# Mutating a minibinder against a DUF1566 domain-containing protein

The target was a DUF1566 domain-containing protein from Hyphomicrobiales.

Target sequence: MRSSILSTLFLSFLLPVSAHAACITPDGAGFVLQGDEATSREHGLTWKRCAIGMEWDAGAQTCSGAARDLGLNEAIDYAGTKGGGWRVPTGQELETLILDTCEGPKIDSVAFPNIAATDFGDGALFWTSSEAMPDMFYFFDFTNGFFDMHSQGFHLSVLLVKDSARR

Starting sequence of the 76-residue minibinder: MRIAKLPNVSEETKKRIVFGKLREWLEDKGIDPSKGLTEEQQKQSVVFIILAYKFLFDIEPSEEDAKELLKEFLKQ

Computed backbone of the complex, before any changes:
């Protein structure tokens, strides 16, 4: 009787090896900065650098004042009356601003100065025009880098965006 | 677009979050849940609970479980 064929079930034990990327120190390098506007080098998008309600201070090269938090429909209407192609970003568009920063808000603070980064998230919550579920819309929290949802009447900050000029 | 992530939250915390979202949703529509809900509003709230659990936590409660959650929400 021959029964010498060993079953070599080789259990390949492969531990995942993760290389941890270093966090990022903001330097504005992903953008062309021109006054109160930041043009993404990668995404064909031009952003206002200040949230609605704040004012660009050209002398200090920063945003002054306080954000004017709006309901989503109010923000859309405000962008429409502003003209020039300015709009509330989609969730996908706002997601392009996420940056794994070492400190402070999860956004490039050189390009977008004075976005809040408090321990409690105040002033860090930003609207998108993307619907998560009926009558609930995505917003982005720059304190942690995650999306959540609120109803349209909730008052949040807004960064306006437009399609970049072709030249 | 990513589902929102809240690491290491209890089932009770998930419920409080969903109830907060439901209250917000109803009130934005001009509906005061403390005054009770119509039959249609109850149906819509059950659907909302199911969708909110799915969106926030990748959990699909049964319709029966969502109805029990709605009963609990209305007792507050």
């Amino acid at each position: 009787m021959r029964s010498s064929i060993l079953s070599t079930l080789f259990l390949s034990f492969l531990l995942p090896v993760s290389a941890h990327a270093a966090c990022i120190t903001p330097d504005g390098a992903g953008f062309v900065l021109q006054g109160d506007e930041a043009t993404s080098r990668e995404h064909g998008l031009t952003w206002k650098r200040c949230a609605i309600g704040m004012e660009w201070d050209a002398g200090a090269q920063t945003c002054s004042g306080a954000a004017r938090d709006l309901g989503l429909n109010e923000a859309i209407d405000y962008a429409g009356t502003k003209g020039g192609g300015w709009r509330v970003p989609t969730g996908q568009e706002l997601e392009t601003l996420i940056l794994d920063t070492c400190e402070g808000p999860k956004i490039d603070s050189v390009a977008f100065p004075n976005i809040a980064a408090t321990d409690f998230g105040d002033g860090a919550l930003f609207w998108t025009s993307s619907e998560a579920m009926p009558d609930m819309f995505y917003f982005f929290d720059f304190t942690n880098g995650f999306f959540d949802m609120h109803s349209q009447g909730f008052h949040l900050s807004v960064l306006l965006v437009k399609d970049s000029a072709r030249r | 677009m990513r589902i929102a992530k809240l690491p290491n939250v209890s089932e009770e915390t998930k419920k409080r979050i969903v109830f907060g979202k439901l209250r917000e949703w109803l009130e934005d529509k001009g509906i005061d849940p403390s005054k009770g809900l119509t039959e249609e509003q109850q149906k819509q709230s059950v659907v909302f609970i199911i969708l909110a659990y799915k969106f926030l936590f990748d959990i699909e409660p049964s319709e029966e479980d969502a109805k029990e959650l709605l009963k609990e929400f209305l007792k507050q």

All structures and outcomes described here were computed from models of the binding interface, not measured.

## The N-terminal loop and the methionine patch

Trial 1 introduced A4V, and the predicted affinity of the binder for the target held about steady. A4, in the binder's N-terminal loop, had only grazed target F147 and D148. The larger valine rested against target F146, and binder I3 gained contact with target F147. This extra nonpolar packing brought no clear benefit, so the starting design remained the baseline, the best design so far.

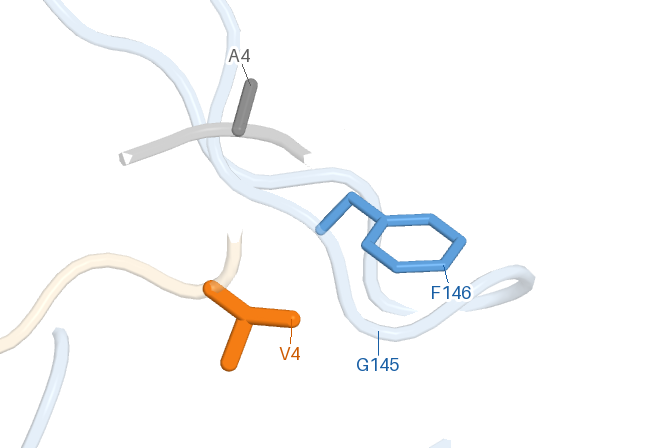
A4V beside target G145 and F146, with the old binder laid onto the new pose, the old side chain in gray, the new one in orange and target residues in blue. Dashes in these pictures mark polar contacts in a single prediction; a bond that most other predictions lack is treated as absent in the text.

In trial 2, F48A was predicted to be harmful to binding. F48, in binder helix 2, had lain against target M133 and M136, whose flexible, sulfur-containing side chains make good partners for an aromatic ring. The variant could not be placed confidently on the target, but removing the ring probably left this patch uncovered.

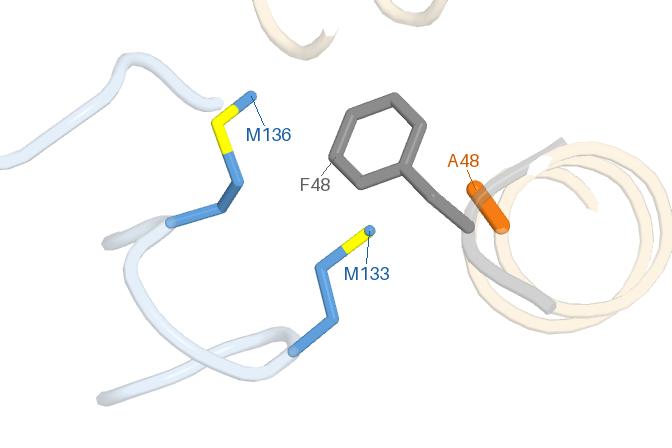
F48A with target M133 and M136.

For the F48L variant of trial 3, predicted affinity fell relative to the baseline, and the binding mode was again uncertain. Leucine is hydrophobic but smaller than phenylalanine, and branched where the ring is flat. The two trials suggested that the methionines needed a broad surface as well as a nonpolar one.

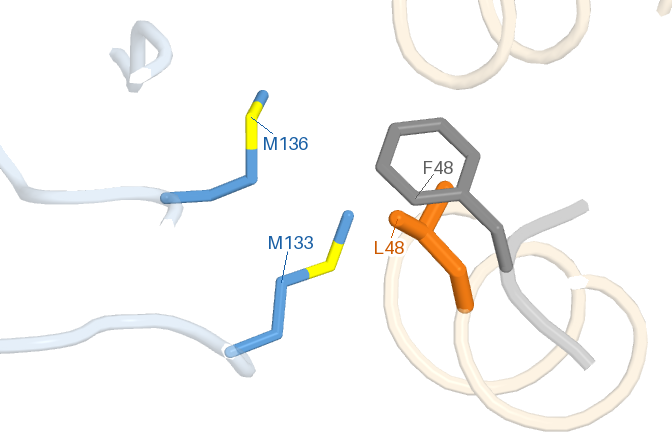
F48L next to target M133 and M136.

## The polar face of helix 1

Trial 4, E24F/F48Q, was classed as strongly affinity-reducing in the predictions. E24, in binder helix 1, had hydrogen-bonded to target H150 and S151, including the S151 backbone, and had also leaned on target F154. Phenylalanine cannot make those hydrogen bonds, while glutamine at 48 replaced the ring on the methionine patch with a polar amide. No reliable model of the complex emerged, and the loss could not be divided between the mutations.

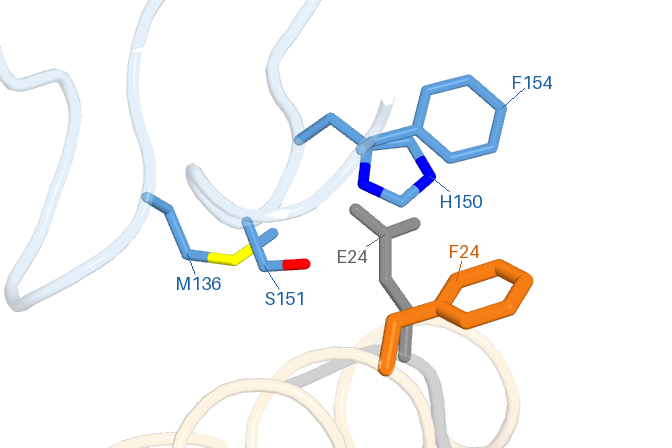
E24F with target M136, H150, S151 and F154.

For K21L, in trial 5, the computed verdict on binding was strongly unfavorable. K21, also in helix 1, had packed against target M136, formed a salt bridge with D148 and donated a hydrogen bond to the M149 backbone. Leucine has neither the charge nor the reach of lysine. Without a trustworthy pose, it was unclear whether the missing polar bonds or leucine's own shape mattered more.

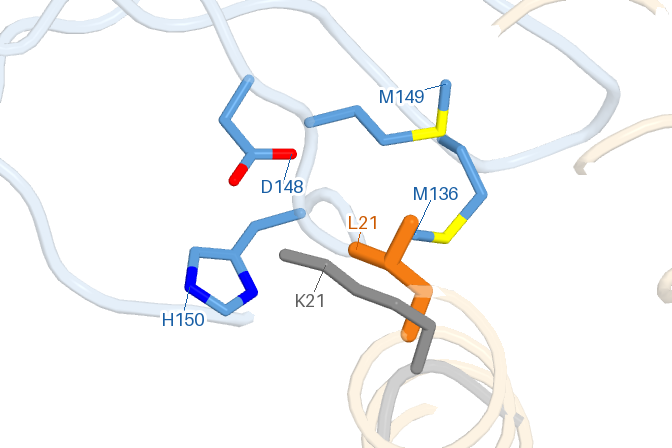
K21L among target M136, D148, M149 and H150.

With K29I/F48L introduced in trial 6, predicted affinity fell sharply, and no dependable pose was found. Isoleucine could not continue the salt bridge between K29, in binder helix 1, and target D135. F48L alone had cost less, which suggested that losing this lysine added to the damage.

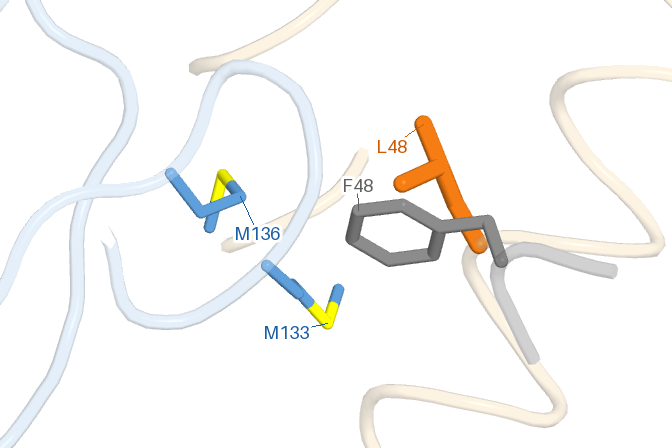
F48L, from the K29I/F48L variant, with target M133 and M136.

## Helix 2 and the N terminus

In trial 7, A52V was detrimental to predicted binding. A52, in binder helix 2, had sat against target M133. Valine may have crowded that close approach, and its branched side chain is also less suited to a helix. The variant's placement was too uncertain to confirm either explanation.

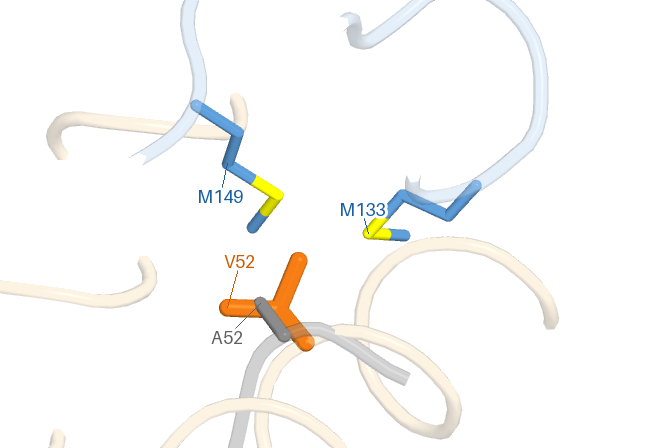
A52V near target M133 and M149.

For V47F, in trial 8, modelled affinity dropped below the baseline. V47, in binder helix 2, had made no steady contact with the target, and the variant had no well-defined binding mode. The contacts therefore did not explain the loss.

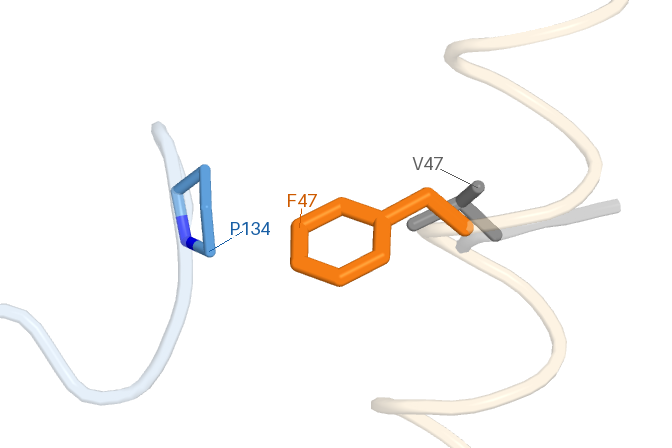
V47F with target P134.

Trial 9, M1L, was classed as roughly affinity-neutral by prediction. The binder's first residue had packed against target Y138 and F147, whereas leucine only brushed target Q92 and E95. Giving up the aromatic contacts made little difference, perhaps because a mobile chain end contributed little through them. The baseline stayed unchanged.

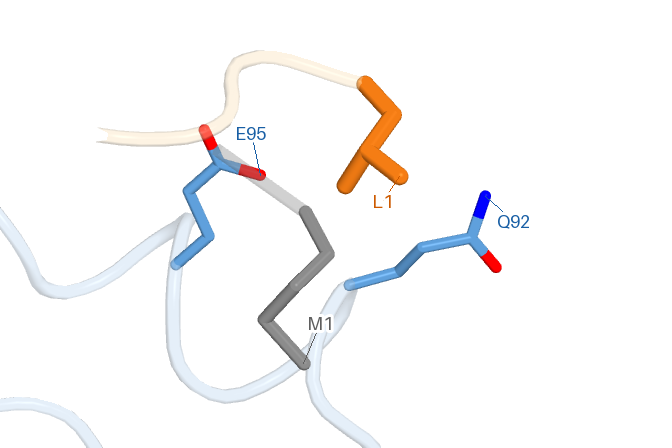
M1L near target Q92 and E95, with the old binder laid onto the new pose.

The predicted verdict on E24Q/F48M, in trial 10, was strongly unfavorable. Both mutations looked conservative: glutamine can still hydrogen-bond, and methionine is still hydrophobic. However, the pair removed both the negative charge beside target H150 and S151 and the ring on target M133 and M136. Either might have mattered, and the variant could not be docked with confidence.

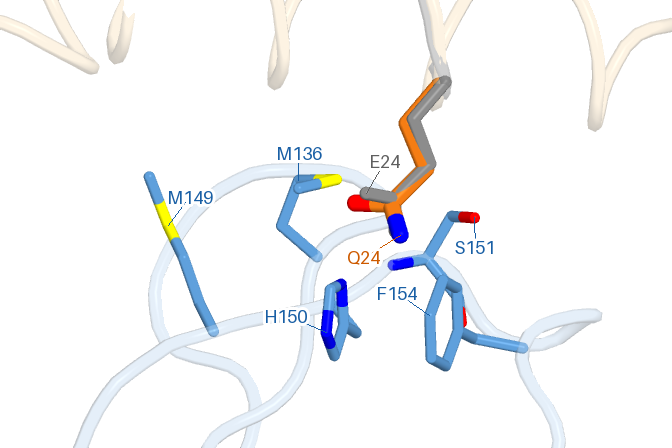
E24Q near target H150, S151 and F154, with the variant laid onto the earlier design's pose.

With R2L/A52K introduced in trial 11, computed affinity fell steeply. R2, in the binder's N-terminal loop, had only skimmed target Y138 and F147, while lysine at 52 put a long, charged side chain where alanine had met target M133. Crowding there would fit the A52V result, but the pose was unreliable and R2L was not tested alone.

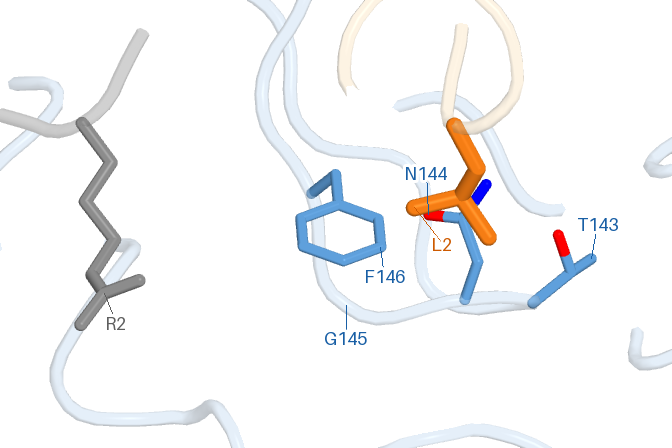
R2L near target T143, N144, G145 and F146, with the variant laid onto the earlier design's pose.

In trial 12, F55Y was expected to harm binding. F55, in binder helix 2, had nestled among target A132, Y138 and M149. Tyrosine adds only a hydroxyl, which may have lacked room or a hydrogen-bonding partner in this largely nonpolar site. The model left the variant's contacts unresolved.

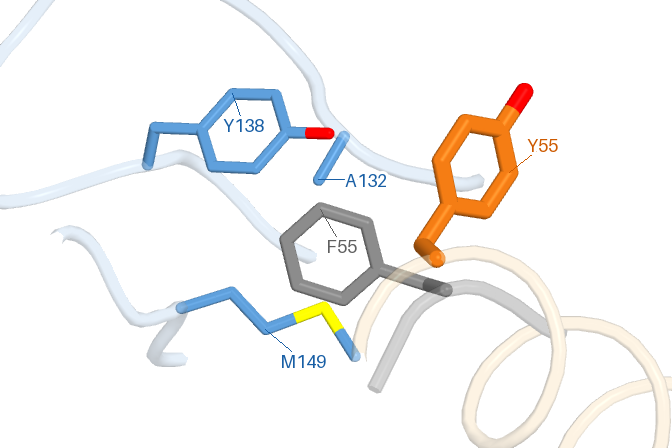
F55Y among target A132, Y138 and M149.

## Around the target strand carrying D148

For K21F/L56Y, in trial 13, predicted affinity rose far above the baseline. F21 kept the packing against target M136 but gave up lysine's salt bridge and hydrogen bond. In binder helix 2, Y56 retained leucine's contact with target M149 and also packed against and hydrogen-bonded to D148, giving that aspartate a new partner.

The binder's N-terminal loop changed too. R2 and A4 formed backbone hydrogen bonds with the backbone of target F147, as in strand pairing, and I3 settled against target Y138. Binder F55 lost contact with target A132. Neither mutation could be credited alone, but the charge at 21 was evidently dispensable in this setting. The earlier K21L loss may have reflected leucine's fit, or the lack of a replacement partner for D148. The double mutant became the baseline.

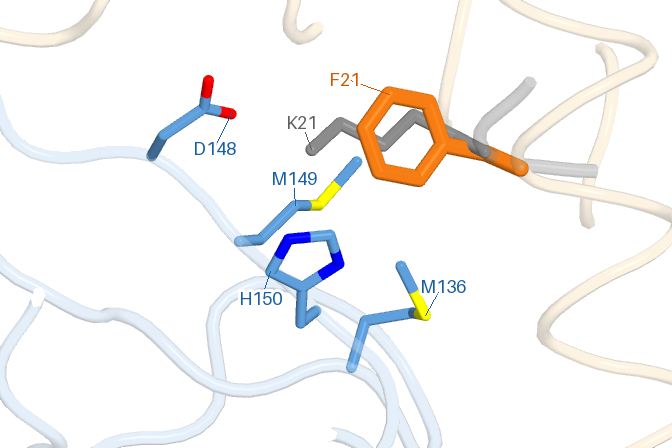
K21F with target M136, D148, M149 and H150.

Trial 14, K54E, was classed as affinity-enhancing in the model. Position 54, in binder helix 2, had no steady target contact before or after, so the contacts did not account for the gain. Reversing the charge might have altered longer-range electrostatics or helix stability. K54E was carried forward.

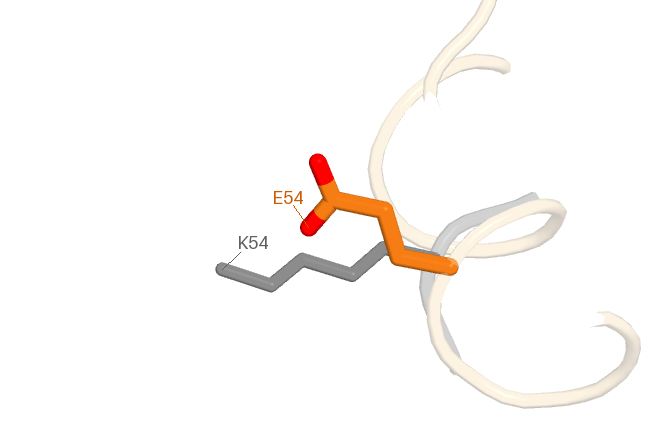
K54E, with no target residue close enough to be drawn.

For S10P/Y56K, in trial 15, the computed verdict was favorable. Loop position 10 stayed clear of the target, although proline may have stiffened the binder there. K56 replaced tyrosine's hydrogen bond and packing with a salt bridge to target D148, so a lysine again met that aspartate, now from helix 2.

Binder F21 gained packing against target M149, and binder W25 and D28 gained hydrogen bonds to target D135 and S151, respectively. W25 lost its contacts with target M136 and the P134 backbone, and binder A4 no longer touched D148. The salt bridge was a plausible contributor, though its effect was not isolated. Both mutations joined the baseline.

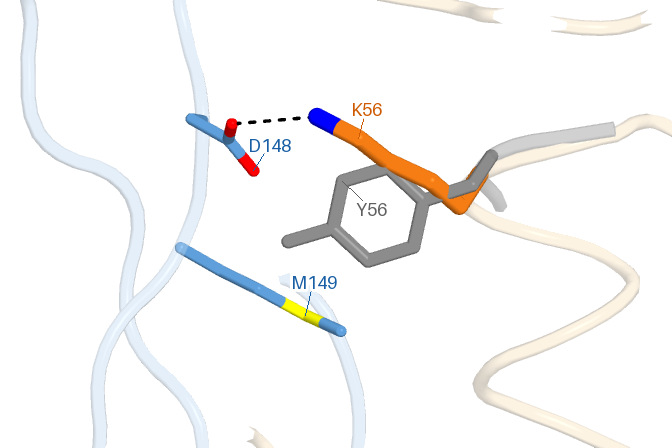
Y56K beside target D148 and M149.

## Contacts on either side of the methionine patch

With R2F/E24V introduced in trial 16, predicted affinity fell. F2 preserved arginine's packing against target F146 and the backbone bond to F147. V24 still touched target H150 but lost glutamate's hydrogen bonds to H150 and S151. Binder W25 also traded its hydrogen bond to target D135 for packing against M136. The contacts pointed to E24V as the likelier cause, without proving it.

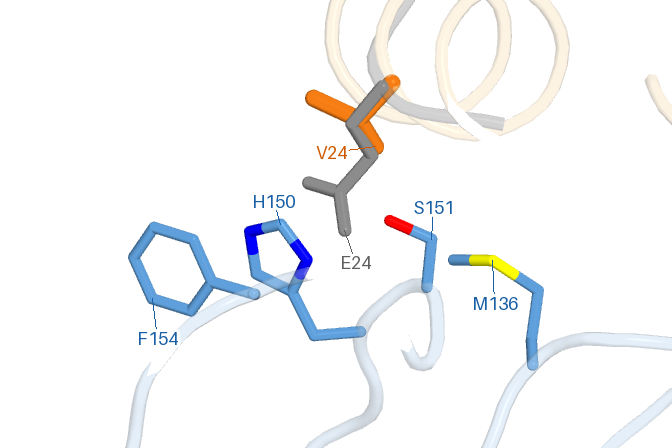
E24V with target M136, H150, S151 and F154.

In trial 17, R2I/F55N was predicted to be very harmful to binding. I2 kept the backbone bond to target F147 but no longer packed against F146. In the baseline, F55 had contacted target A132, Y138, D148 and M149. The smaller, polar N55 hydrogen-bonded to the A132 backbone but packed only against M149. Binder A4 regained contact with D148, while binder D28 lost its packing against target S151. Underfilling the site at 55 probably contributed, though the mutations were not separated.

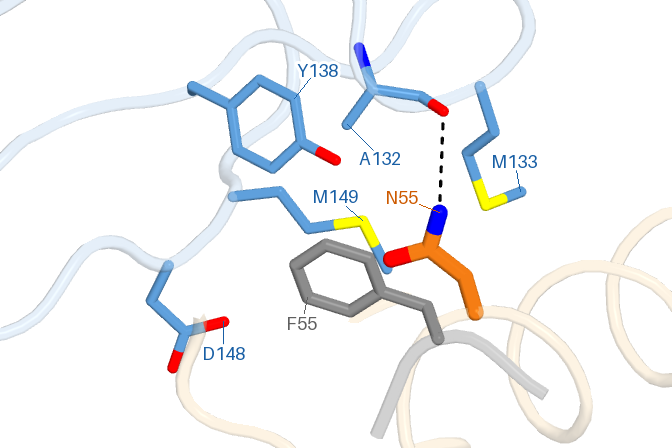
F55N among target A132, M133, Y138, D148 and M149.

## What the target wants from a binder

The best design came from trial 15 and carried S10P/K21F/K54E/Y56K, with the lysine at 56 replacing the original leucine by way of tyrosine. Its predicted binding was far better than that of the starting design, and its interface was modelled with confidence.

Final sequence: MRIAKLPNVPEETKKRIVFGFLREWLEDKGIDPSKGLTEEQQKQSVVFIILAYEFKFDIEPSEEDAKELLKEFLKQ

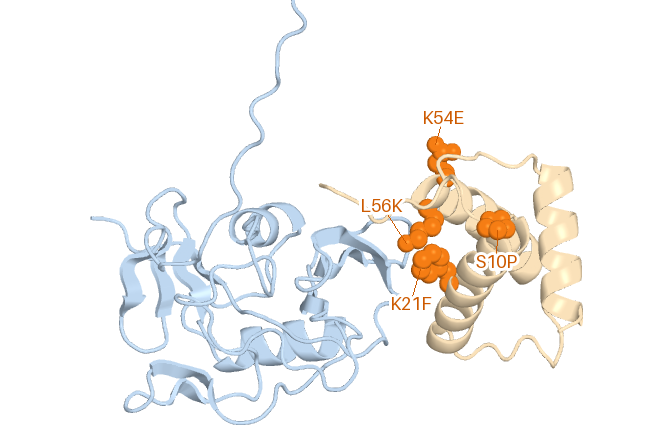
The whole final complex, with the target in pale blue, the binder in pale orange and the side chains that differ from the start as orange spheres.

The predictions favored a nonpolar center built from binder phenylalanines: F48 on target M133 and M136, F55 among A132, Y138 and M149, and F21, introduced alongside a new partner for D148, on M136 and M149. Around this center, they favored binder K56 against target D148, K29 and W25 against D135, E24 hydrogen-bonding to H150 and S151, and D28 to S151 and the Q152 and G153 backbone. The binder's N-terminal loop paired with target F147 through its backbone, and the single mutations tried at 1 and 4 mattered little. Away from the contacts, the models preferred glutamate to lysine at 54 and accepted proline at 10.

The predictions argued against replacing the ring at 48, placing polar groups at 55, adding bulk at 47 or 52, and putting leucine at 21 with no other partner for target D148. They also favored keeping E24 and K29, although that evidence came only from paired mutations.